# Side-chain swaps in a minibinder against a halobacterial YbhB/YbcL protein

The starting design is a three-helix minibinder of 67 residues. It lays its first helix across a largely loop-built surface of the target, a YbhB/YbcL family Raf kinase inhibitor-like protein from Halobacteria.

Starting design: DENLSIDPMAYYYLDVGRNLLEKAKKKGLTKKDRRNLKKAYEKLKEMKKEGKVKISDEELEEIKKAL

Target: MVAAALAGCTGDGDGDTPTSTPISDNSTLGDTTPMGDLRLTSPAFEDGEAIPRKYGHDAQNINPPLSIEKAPPETQSLTLIMDDPDAVDPAGKVWLHWIVWNIPPARTDIPEAWKPTEAIEGTNDFGNRDYDGPAPPDDRHTYRFKLYALDTTLGLPRTANKRTVEKAMQGKRLAQTVLKGTYAP

Structure prediction before any mutation:
């Protein structure tokens, strides 16, 4: 157990053990700190590298393919949130590009241009209940595809907003992970 | 135009315009902020002309004055 990394770092919100009950609050729901062995990857780009132009807002505006591995066996649903924290400086907030909840735990692949029938797409900050791709106006932004494995499904209406979804996940996260991609104007 | 089709990007540029206008009033704009605000202004003006955003002439002028 690498407890020294937790003891040597600031901001340890779940105590000093990685196996203790997850601690959640509003500030930690945007936290990219990995928890558990859950992994999110894409066959279209490597973590930290460029998202192909195809998936941009002004191109085909479709979600990239994603691969999900090592969800805990107790997982009852997955939640996926794609956002842009580099939008805080220009737009005043982290910009929500995609939010999907109640993804079945058996799903290991999300195809590009996914039309989920078994999960719920919420309203993004573009006003669409859909994916809207990167469209940074000024320079390269880093986008986050955040994946959460939950010990429950979320009993939320299709109209629930991001804050409501994040609140519903509090205390229910078994694992989380992030895949990052960049996109330039 | 009676049937406005709101451009999804309008929400982004509206938020940019409003956020940076508030910043200009409180602590001033950096060089990067001015570039972002100018782009938001130009996009919003273009979208308003095309009927793709709901923004008043007054708000658009207020953004322009902050450039």
């Amino acid at each position: 157990m690498v407890a020294a990394a937790l003891a040597g770092c600031t901001g340890d919100g779940d105590g000093d053990t990685p196996t203790s009950t997850p601690i959640s609050d509003n500030s930690t729901l945007g936290d990219t700190t990995p928890m558990g062995d859950l992994r999110l990857t894409s066959p279209a780009f490597e973590d930290g590298e460029a998202i192909p132009r195809k998936y941009g807002h002004d191109a085909q505006n479709i979600n990239p393919p994603l691969s999900i591995e090592k969800a805990p066996p107790e997982t009852q649903s997955l939640t996926l949130i794609m956002d842009d924290p580099d939008a805080v400086d220009p737009a005043g907030k982290v910009w929500l590009h995609w939010i999907v909840w109640n993804i079945p735990p058996a799903r290991t692949d999300i195809p590009e241009a996914w039309k989920p029938t078994e999960a719920i797409e919420g309203t993004n900050d573009f006003g669409n209940r859909d994916y809207d791709g990167p469209a940074p106006p000024d320079d390269r932004h880093t986008y986050r595809f955040k994946l959460y494995a939950l010990d429950t499904t979320l009993g939320l209406p299709r109209t629930a907003n991001k804050r409501t979804v994040e609140k519903a996940m509090q205390g229910k996260r078994l694992a989380q992970t992030v895949l990052k991609g960049t996109y330039a104007p | 135009d009676e049937n406005l089709s709101i451009d999804p990007m309008a929400y982004y540029y509206l938020d940019v315009g409003r956020n940076l206008l508030e910043k200009a009033k409180k602590k001033g704009l950096t060089k990067k902020d001015r570039r972002n605000l100018k782009k938001a202004y130009e996009k919003l003006k273009e979208m308003k002309k095309e009927g793709k955003v709901k923004i008043s002439d007054e708000e658009l002028e207020e953004i322009k004055k902050a450039l």

Along helix 1, P8, M9, Y11 and Y12 cover target H57, A91, W95, F126, A135 and P137, while D15, V16 and N19 meet the target stretch from D89 to W95. From helix 2, K32 and N36 reach the acidic target loop carrying D138 and D139. All complexes are predicted, and effects on binding are judged from these models, not from experiment.

Each variant is built on the best design so far, called the parent, and compared with it. Target residues are always identified as such; all others belong to the binder.

## M9->E and N36->Y

M9 in helix 1 rests against target H57, F126 and A135, and N36 in helix 2 against target D138. One would expect the variant with both swaps to bind more weakly than the parent. Y36 adds contact with target P90 and P137, but E9 lies near the like-charged target D58, and R35 replaces K32 in pairing with target D138. Repulsion and lost methionine packing plausibly outweigh the gains.

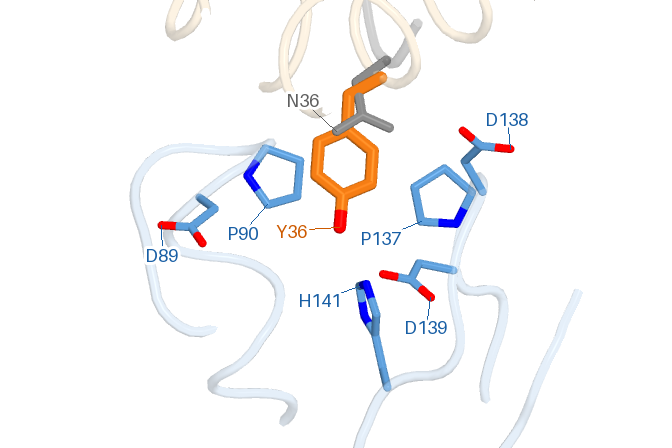
N36->Y near target P90, P137 and D138, with the old side chain gray, the new one orange and target residues blue. Only one of the repeated predictions is pictured each time, with dashes for its possible hydrogen bonds; some don't hold up in repeat predictions, and the text doesn't count them.

## K43->H and K52->R

Neither K43 in helix 2 nor K52 in a loop keeps contact with the target. The variant is predicted to bind about as well as the parent, which is retained. Both new side chains also stay off the interface, which may explain the indifference, although N36 now touches target P90.

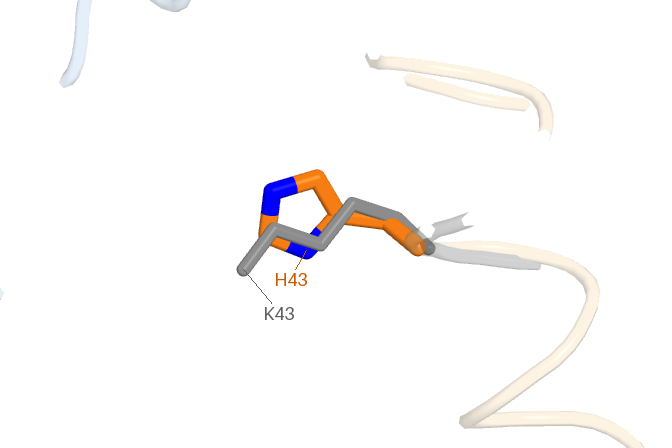
K43->H, with no target residue near enough to draw.

## D15->N and N19->D

D15 forms a salt bridge with target K93 and leans on target W95; N19 hydrogen-bonds to the backbone of target D89 and P90. These helix 1 swaps are predicted to make a far worse binder. The variant cannot be placed reliably, so its contacts are unknown. Aspartate lacks the amide donor of asparagine and may sit poorly beside backbone carbonyls and target D89.

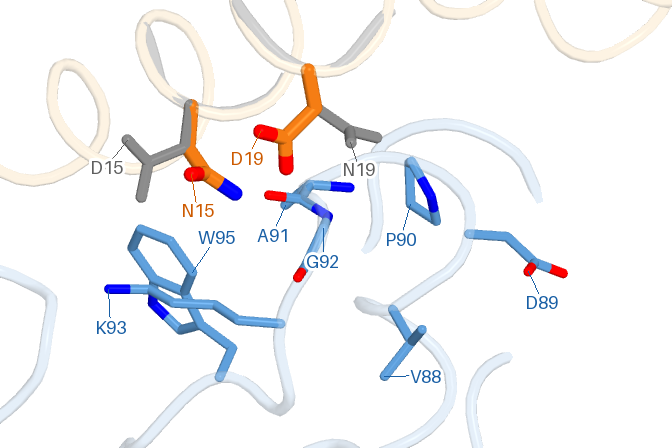
D15->N and N19->D laid onto the parent's pose, near target D89, P90, K93 and W95.

## M9->R and K32->R

M9 occupies the patch at target H57 and F126, while K32 pairs with target D138 and D139. With two arginines, the binder is expected to rank far below the parent. No dependable binding mode emerges. Since R32 preserves the charge, placing R9 on a largely nonpolar patch seems the likelier cause, though the swaps are not separated.

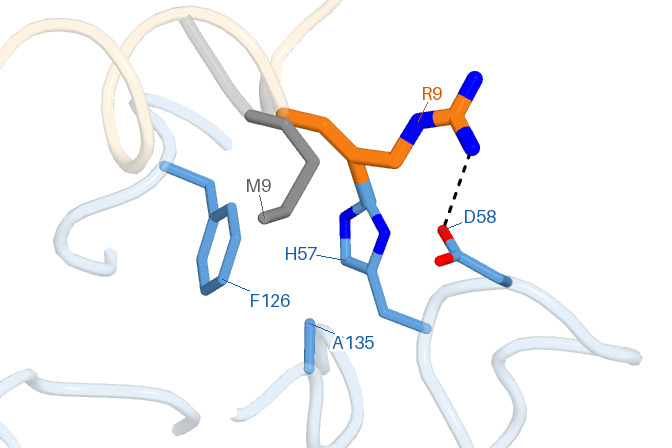
M9->R among target H57, D58, F126 and A135.

## Y13->N and D15->H

Y13 in helix 1 only grazes target P137, and D15 meets target K93 and W95. The variant is predicted to be affinity-lowering. Its position on the target is uncertain, so contacts cannot explain the loss.

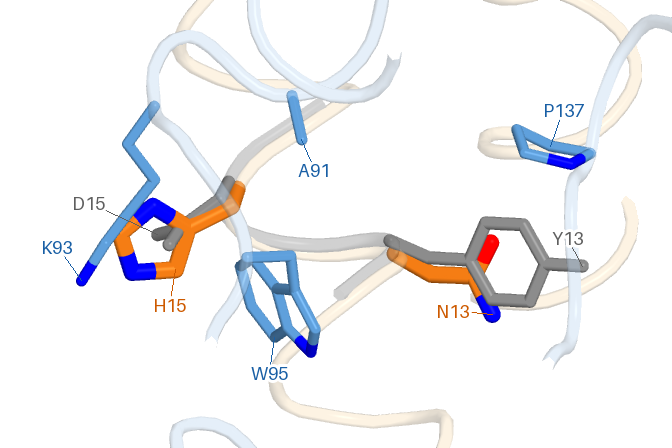
Y13->N and D15->H with target A91, K93, W95 and P137.

## M9->H and Y11->M

M9 and Y11 share target F126, with M9 also touching target H57 and A135, and Y11 target W95. One would expect weaker binding from this variant than from the parent. H9 keeps only target H57, and M11 merely brushes its surroundings. Thinner coverage of the target's aromatic residues is a likely reason.

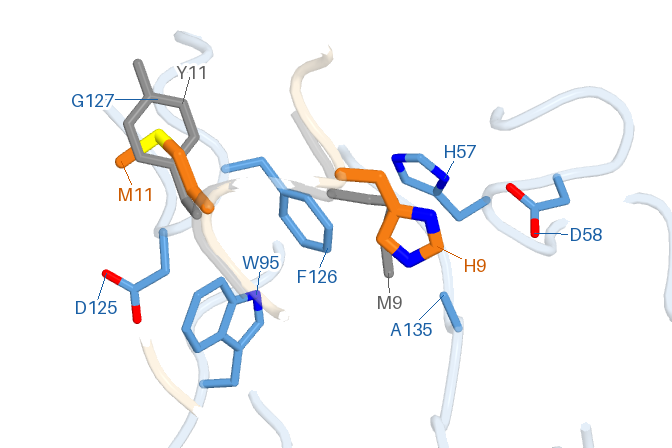
M9->H and Y11->M near target H57, W95, F126 and A135.

## D15->N and N19->Y

In the parent, D15 pairs with target K93 and N19 bonds to the backbone of target D89 and P90. The variant is predicted to bind worse. N15 trades the salt bridge for a hydrogen bond to the backbone of target A91. Y19 still lies against target A91 and G92 but makes neither original bond, suggesting that a short amide suits this loop better.

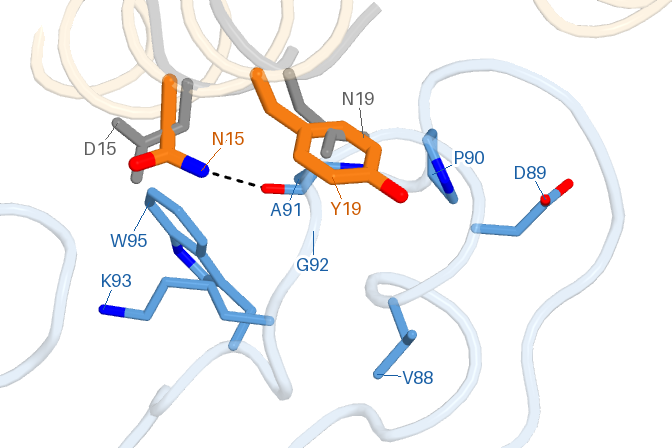
D15->N and N19->Y beside target V88 through K93 and W95.

## M9->Y and K39->Y

M9 contacts target H57, F126 and A135, whereas K39 in helix 2 scarcely reaches target P137. With both tyrosines, the modelled binder ranks below the parent. Y9 retains the packing and hydrogen-bonds to the backbone of target G133 and A135, and Y39 settles on target P137. K32 loses its salt bridge to target D138, but the contacts otherwise offer little explanation.

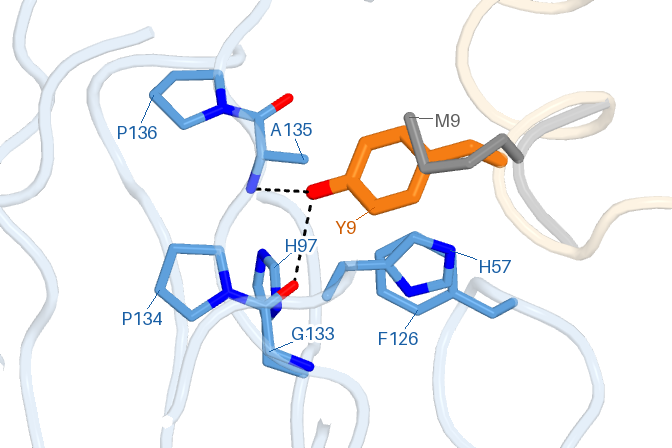
M9->Y with target H57, F126, G133 and A135.

## D15->N, N19->Y, E50->K and A66->V

The swaps at D15 and N19, partners of target K93 and the target D89 loop, return alongside changes to E50 in helix 2 and A66 in helix 3, both off the interface. The combination is computed to lower affinity. N15 and Y19 again forfeit the original polar contacts, a plausible shared cause, while K50 and V66 stay clear of the target. Target D89 gains a salt bridge from K32 but also an acidic neighbour in D33.

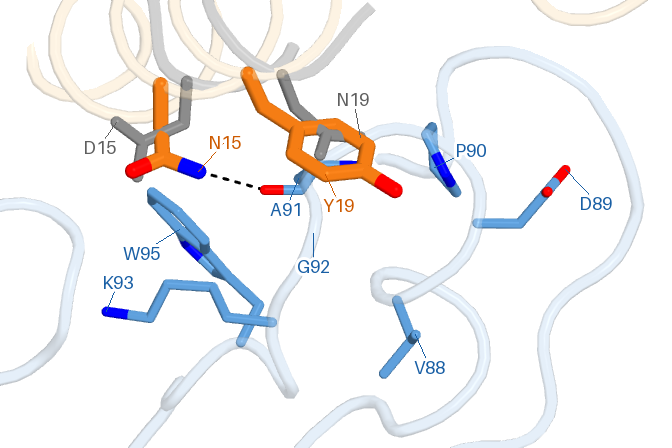
D15->N and N19->Y near target P90, A91, G92 and W95.

## Y11->K, Y12->E, Y13->H and K32->R

Y11 and Y12 together cover target A91, W95, F126 and P137; Y13 skims target P137, and K32 engages the acidic loop. The variant is predicted to be strongly affinity-lowering. It finds no convincing placement, perhaps because charged side chains are costly to bury where the rings met nonpolar surface.

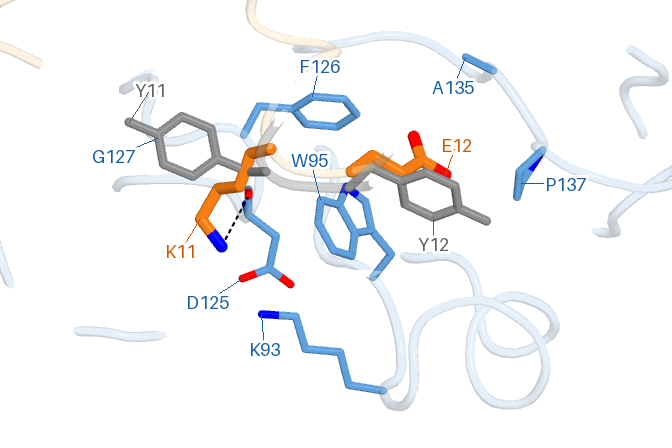
Y11->K and Y12->E near target W95, F126 and P137.

## P8->F, Y12->V, Y13->E and K32->R

P8 touches target F126, Y12 spans target A91, W95 and P137, Y13 is peripheral, and K32 pairs with target D138 and D139. One would expect this variant to bind far more weakly. The modelled arrangement is unreliable. Losing the ring at position 12 may matter, but R32 also appears only in variants that fare very poorly, so the cause is unresolved.

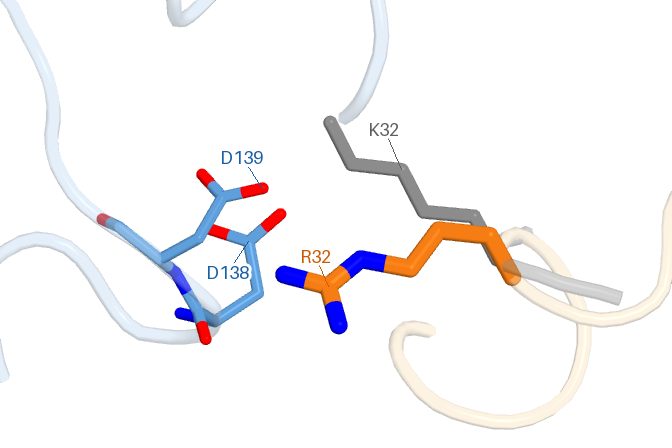
K32->R laid onto the parent's pose beside target D138 and D139.

## Y11->F and L20->K

Y11 lies on target W95 and F126, and L20, further along helix 1, lightly touches target D89 and P90. The variant is predicted to bind worse than the parent. Yet F11 keeps both contacts, and K20 gains a salt bridge and a backbone hydrogen bond with target D89. K32 and D33 also approach that aspartate; repulsion from D33 may contribute, but the contacts give no clear answer.

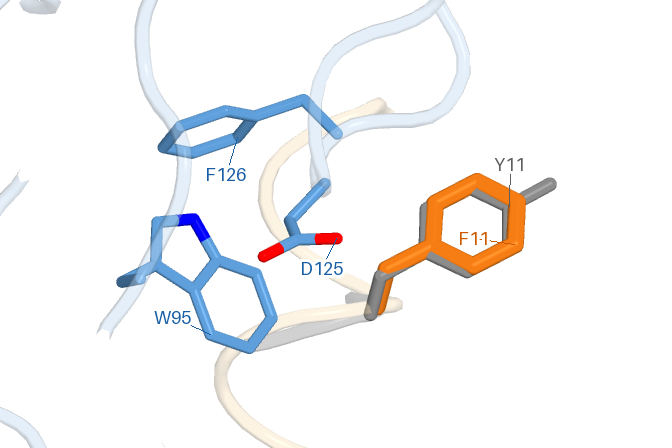
Y11->F beside target W95, D125 and F126.

## M9->H and K32->N

M9 sits against target H57, F126 and A135, and K32 bridges target D138 and D139. In the predictions, these swaps make for a much worse binder. No trustworthy complex results. The earlier H9 variant suffers less, hinting that the charge at position 32 matters, although that variant also carries M11.

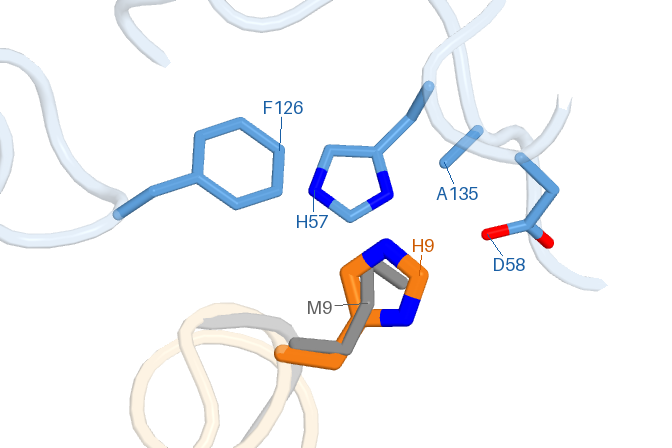
M9->H among target H57, D58, F126 and A135.

## Y12->F and D15->A

Y12 contacts target A91, W95 and P137, while D15, a turn away, contacts target W95 and K93. With these swaps, the binder is expected to rank far above the parent, and it becomes the new parent. F12 keeps the same partners, and A15 stays on target W95 without the salt bridge. Removing a hydroxyl and a carboxylate may lower the cost of shedding water at this nonpolar surface, though neither swap can be credited alone.

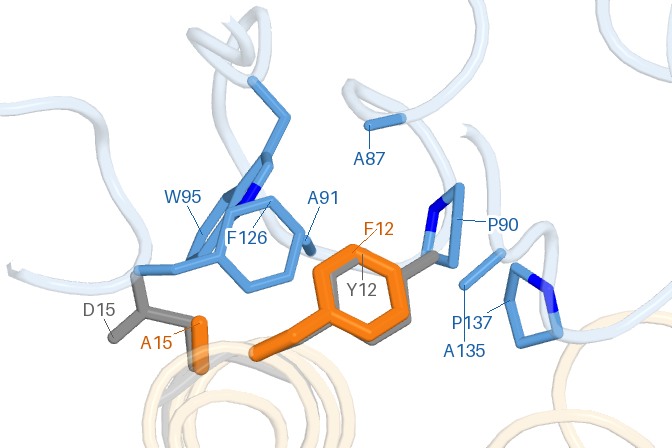
Y12->F and D15->A with target A87, A91, W95 and P137.

## F12->M and L20->W

F12 lies among target A91, W95 and P137, and L20 at the fringe of target D89 and P90. The variant is predicted to lower affinity sharply. M12 loses target A91. W20 packs against target D89 and P90 and bonds to the latter's backbone, while V16 shifts from target P90 to target P137. A flexible chain may replace the ring poorly, or the bulky indole may disturb the helix's seating.

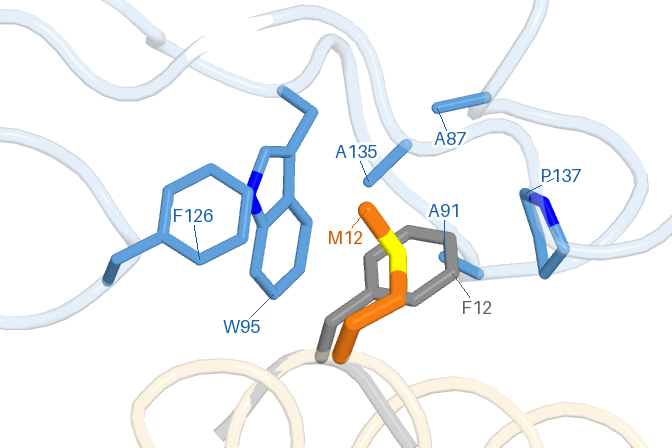
F12->M among target A91, W95, F126 and P137.

## I6->P and V16->I

I6 lies in the loop before helix 1, without lasting target contact, and V16 rests on target P90 and A91. One would expect this variant to bind more tightly, and both swaps are carried forward. I16 additionally reaches target P137, and Y11 gains target G127. The extra methyl group may fill a gap between two target loops, while P6, still off the interface, could stiffen the binder.

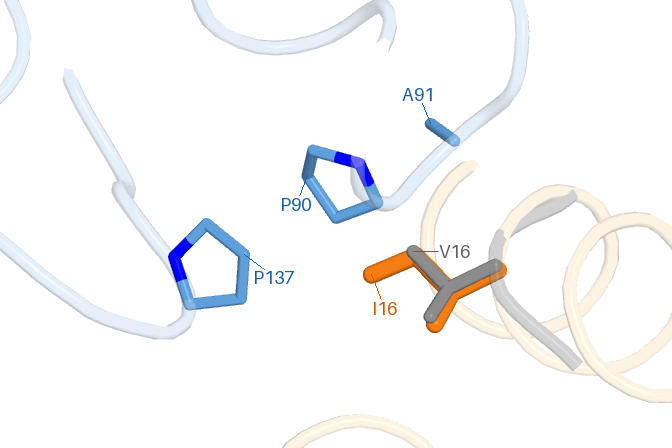
V16->I with target P90, A91 and P137.

## S5->K, A10->S, D33->Q and M47->W

S5 in the opening loop, A10 in helix 1, and D33 and M47 in helix 2 all lack steady target contacts. The variant is predicted to bind better, and it becomes the parent. Of the new residues only Q33 engages the target, hydrogen-bonding to target D89; meanwhile Y13 settles on target P137 and Y11 leaves target G127. Exchanging an acid for an amide near an aspartate is a reasonable explanation, but the other swaps may contribute.

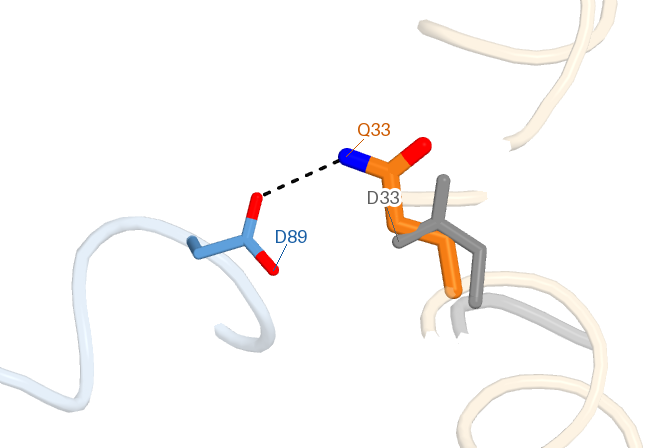
D33->Q beside target D89.

## Y11->I, F12->N, A15->Q and K39->I

In this parent, Y11 touches target F126, and F12 nestles among target A87, A91, W95, F126 and P137. A15 meets target W95, and K39 hydrogen-bonds to the backbone of target P137. The swaps are predicted to make a far worse binder. N12 retains only target W95, I39 cannot form the hydrogen bond, and N19 loses its bond to target D89. New contacts from I11 to target W95 and from Q15 to target A91 apparently fail to compensate.

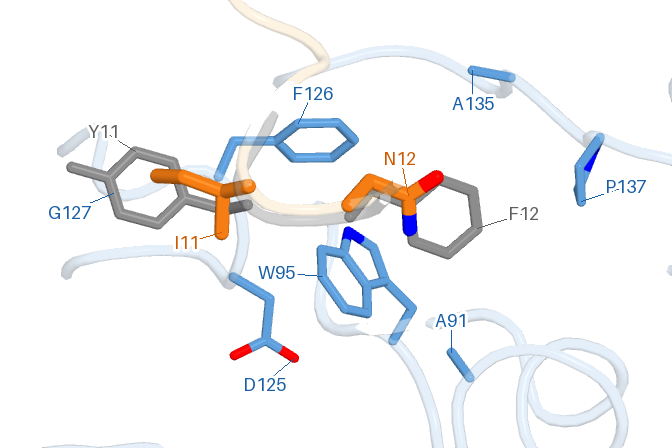
Y11->I and F12->N near target A91, W95, F126 and P137.

## The resulting design and what the target favors

The best design carries S5->K, I6->P, A10->S, Y12->F, D15->A, V16->I, D33->Q and M47->W. Its interface is modelled with confidence, and it is predicted to bind far better than the start.

Final design: DENLKPDPMSYFYLAIGRNLLEKAKKKGLTKKQRRNLKKAYEKLKEWKKEGKVKISDEELEEIKKAL

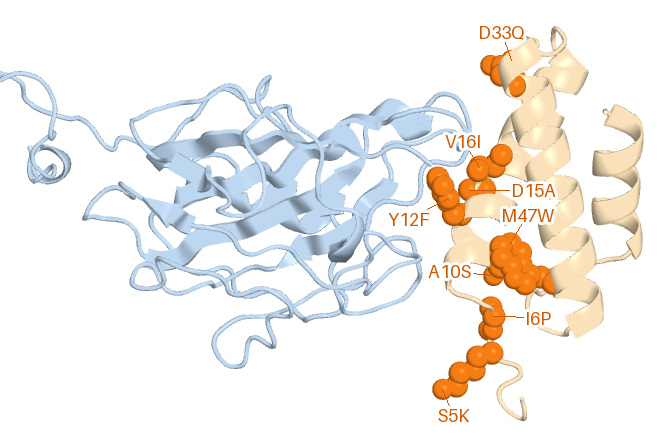
The final complex, with the target pale blue, the binder pale orange and side chains that differ from the start as orange spheres.

The predictions favor a nonpolar face on helix 1. Phenylalanine at position 12 sits at its centre, among target A87, A91, W95, F126 and P137. It is flanked by methionine at 9, tyrosines at 11 and 13, a small alanine at 15 against target W95, and isoleucine at 16 between target P90 and P137.

Around this face, they favor hydrogen-bond donors and positive charges. N19 bonds to the backbone of target D89 and P90, K23 and Q33 engage target D89, K32 and N36 meet the target D138 loop, and K39 reaches the backbone of target P137.

They disfavor variants with charge at position 9, without a ring at 12, or without the amide at 19, and an acid at 33 seems best avoided. Because swaps always come in groups, these preferences remain inferences. Added salt bridges and larger side chains do not reliably improve predicted binding; the better designs combine a close nonpolar fit at the centre with polar partners for the target's acidic rim.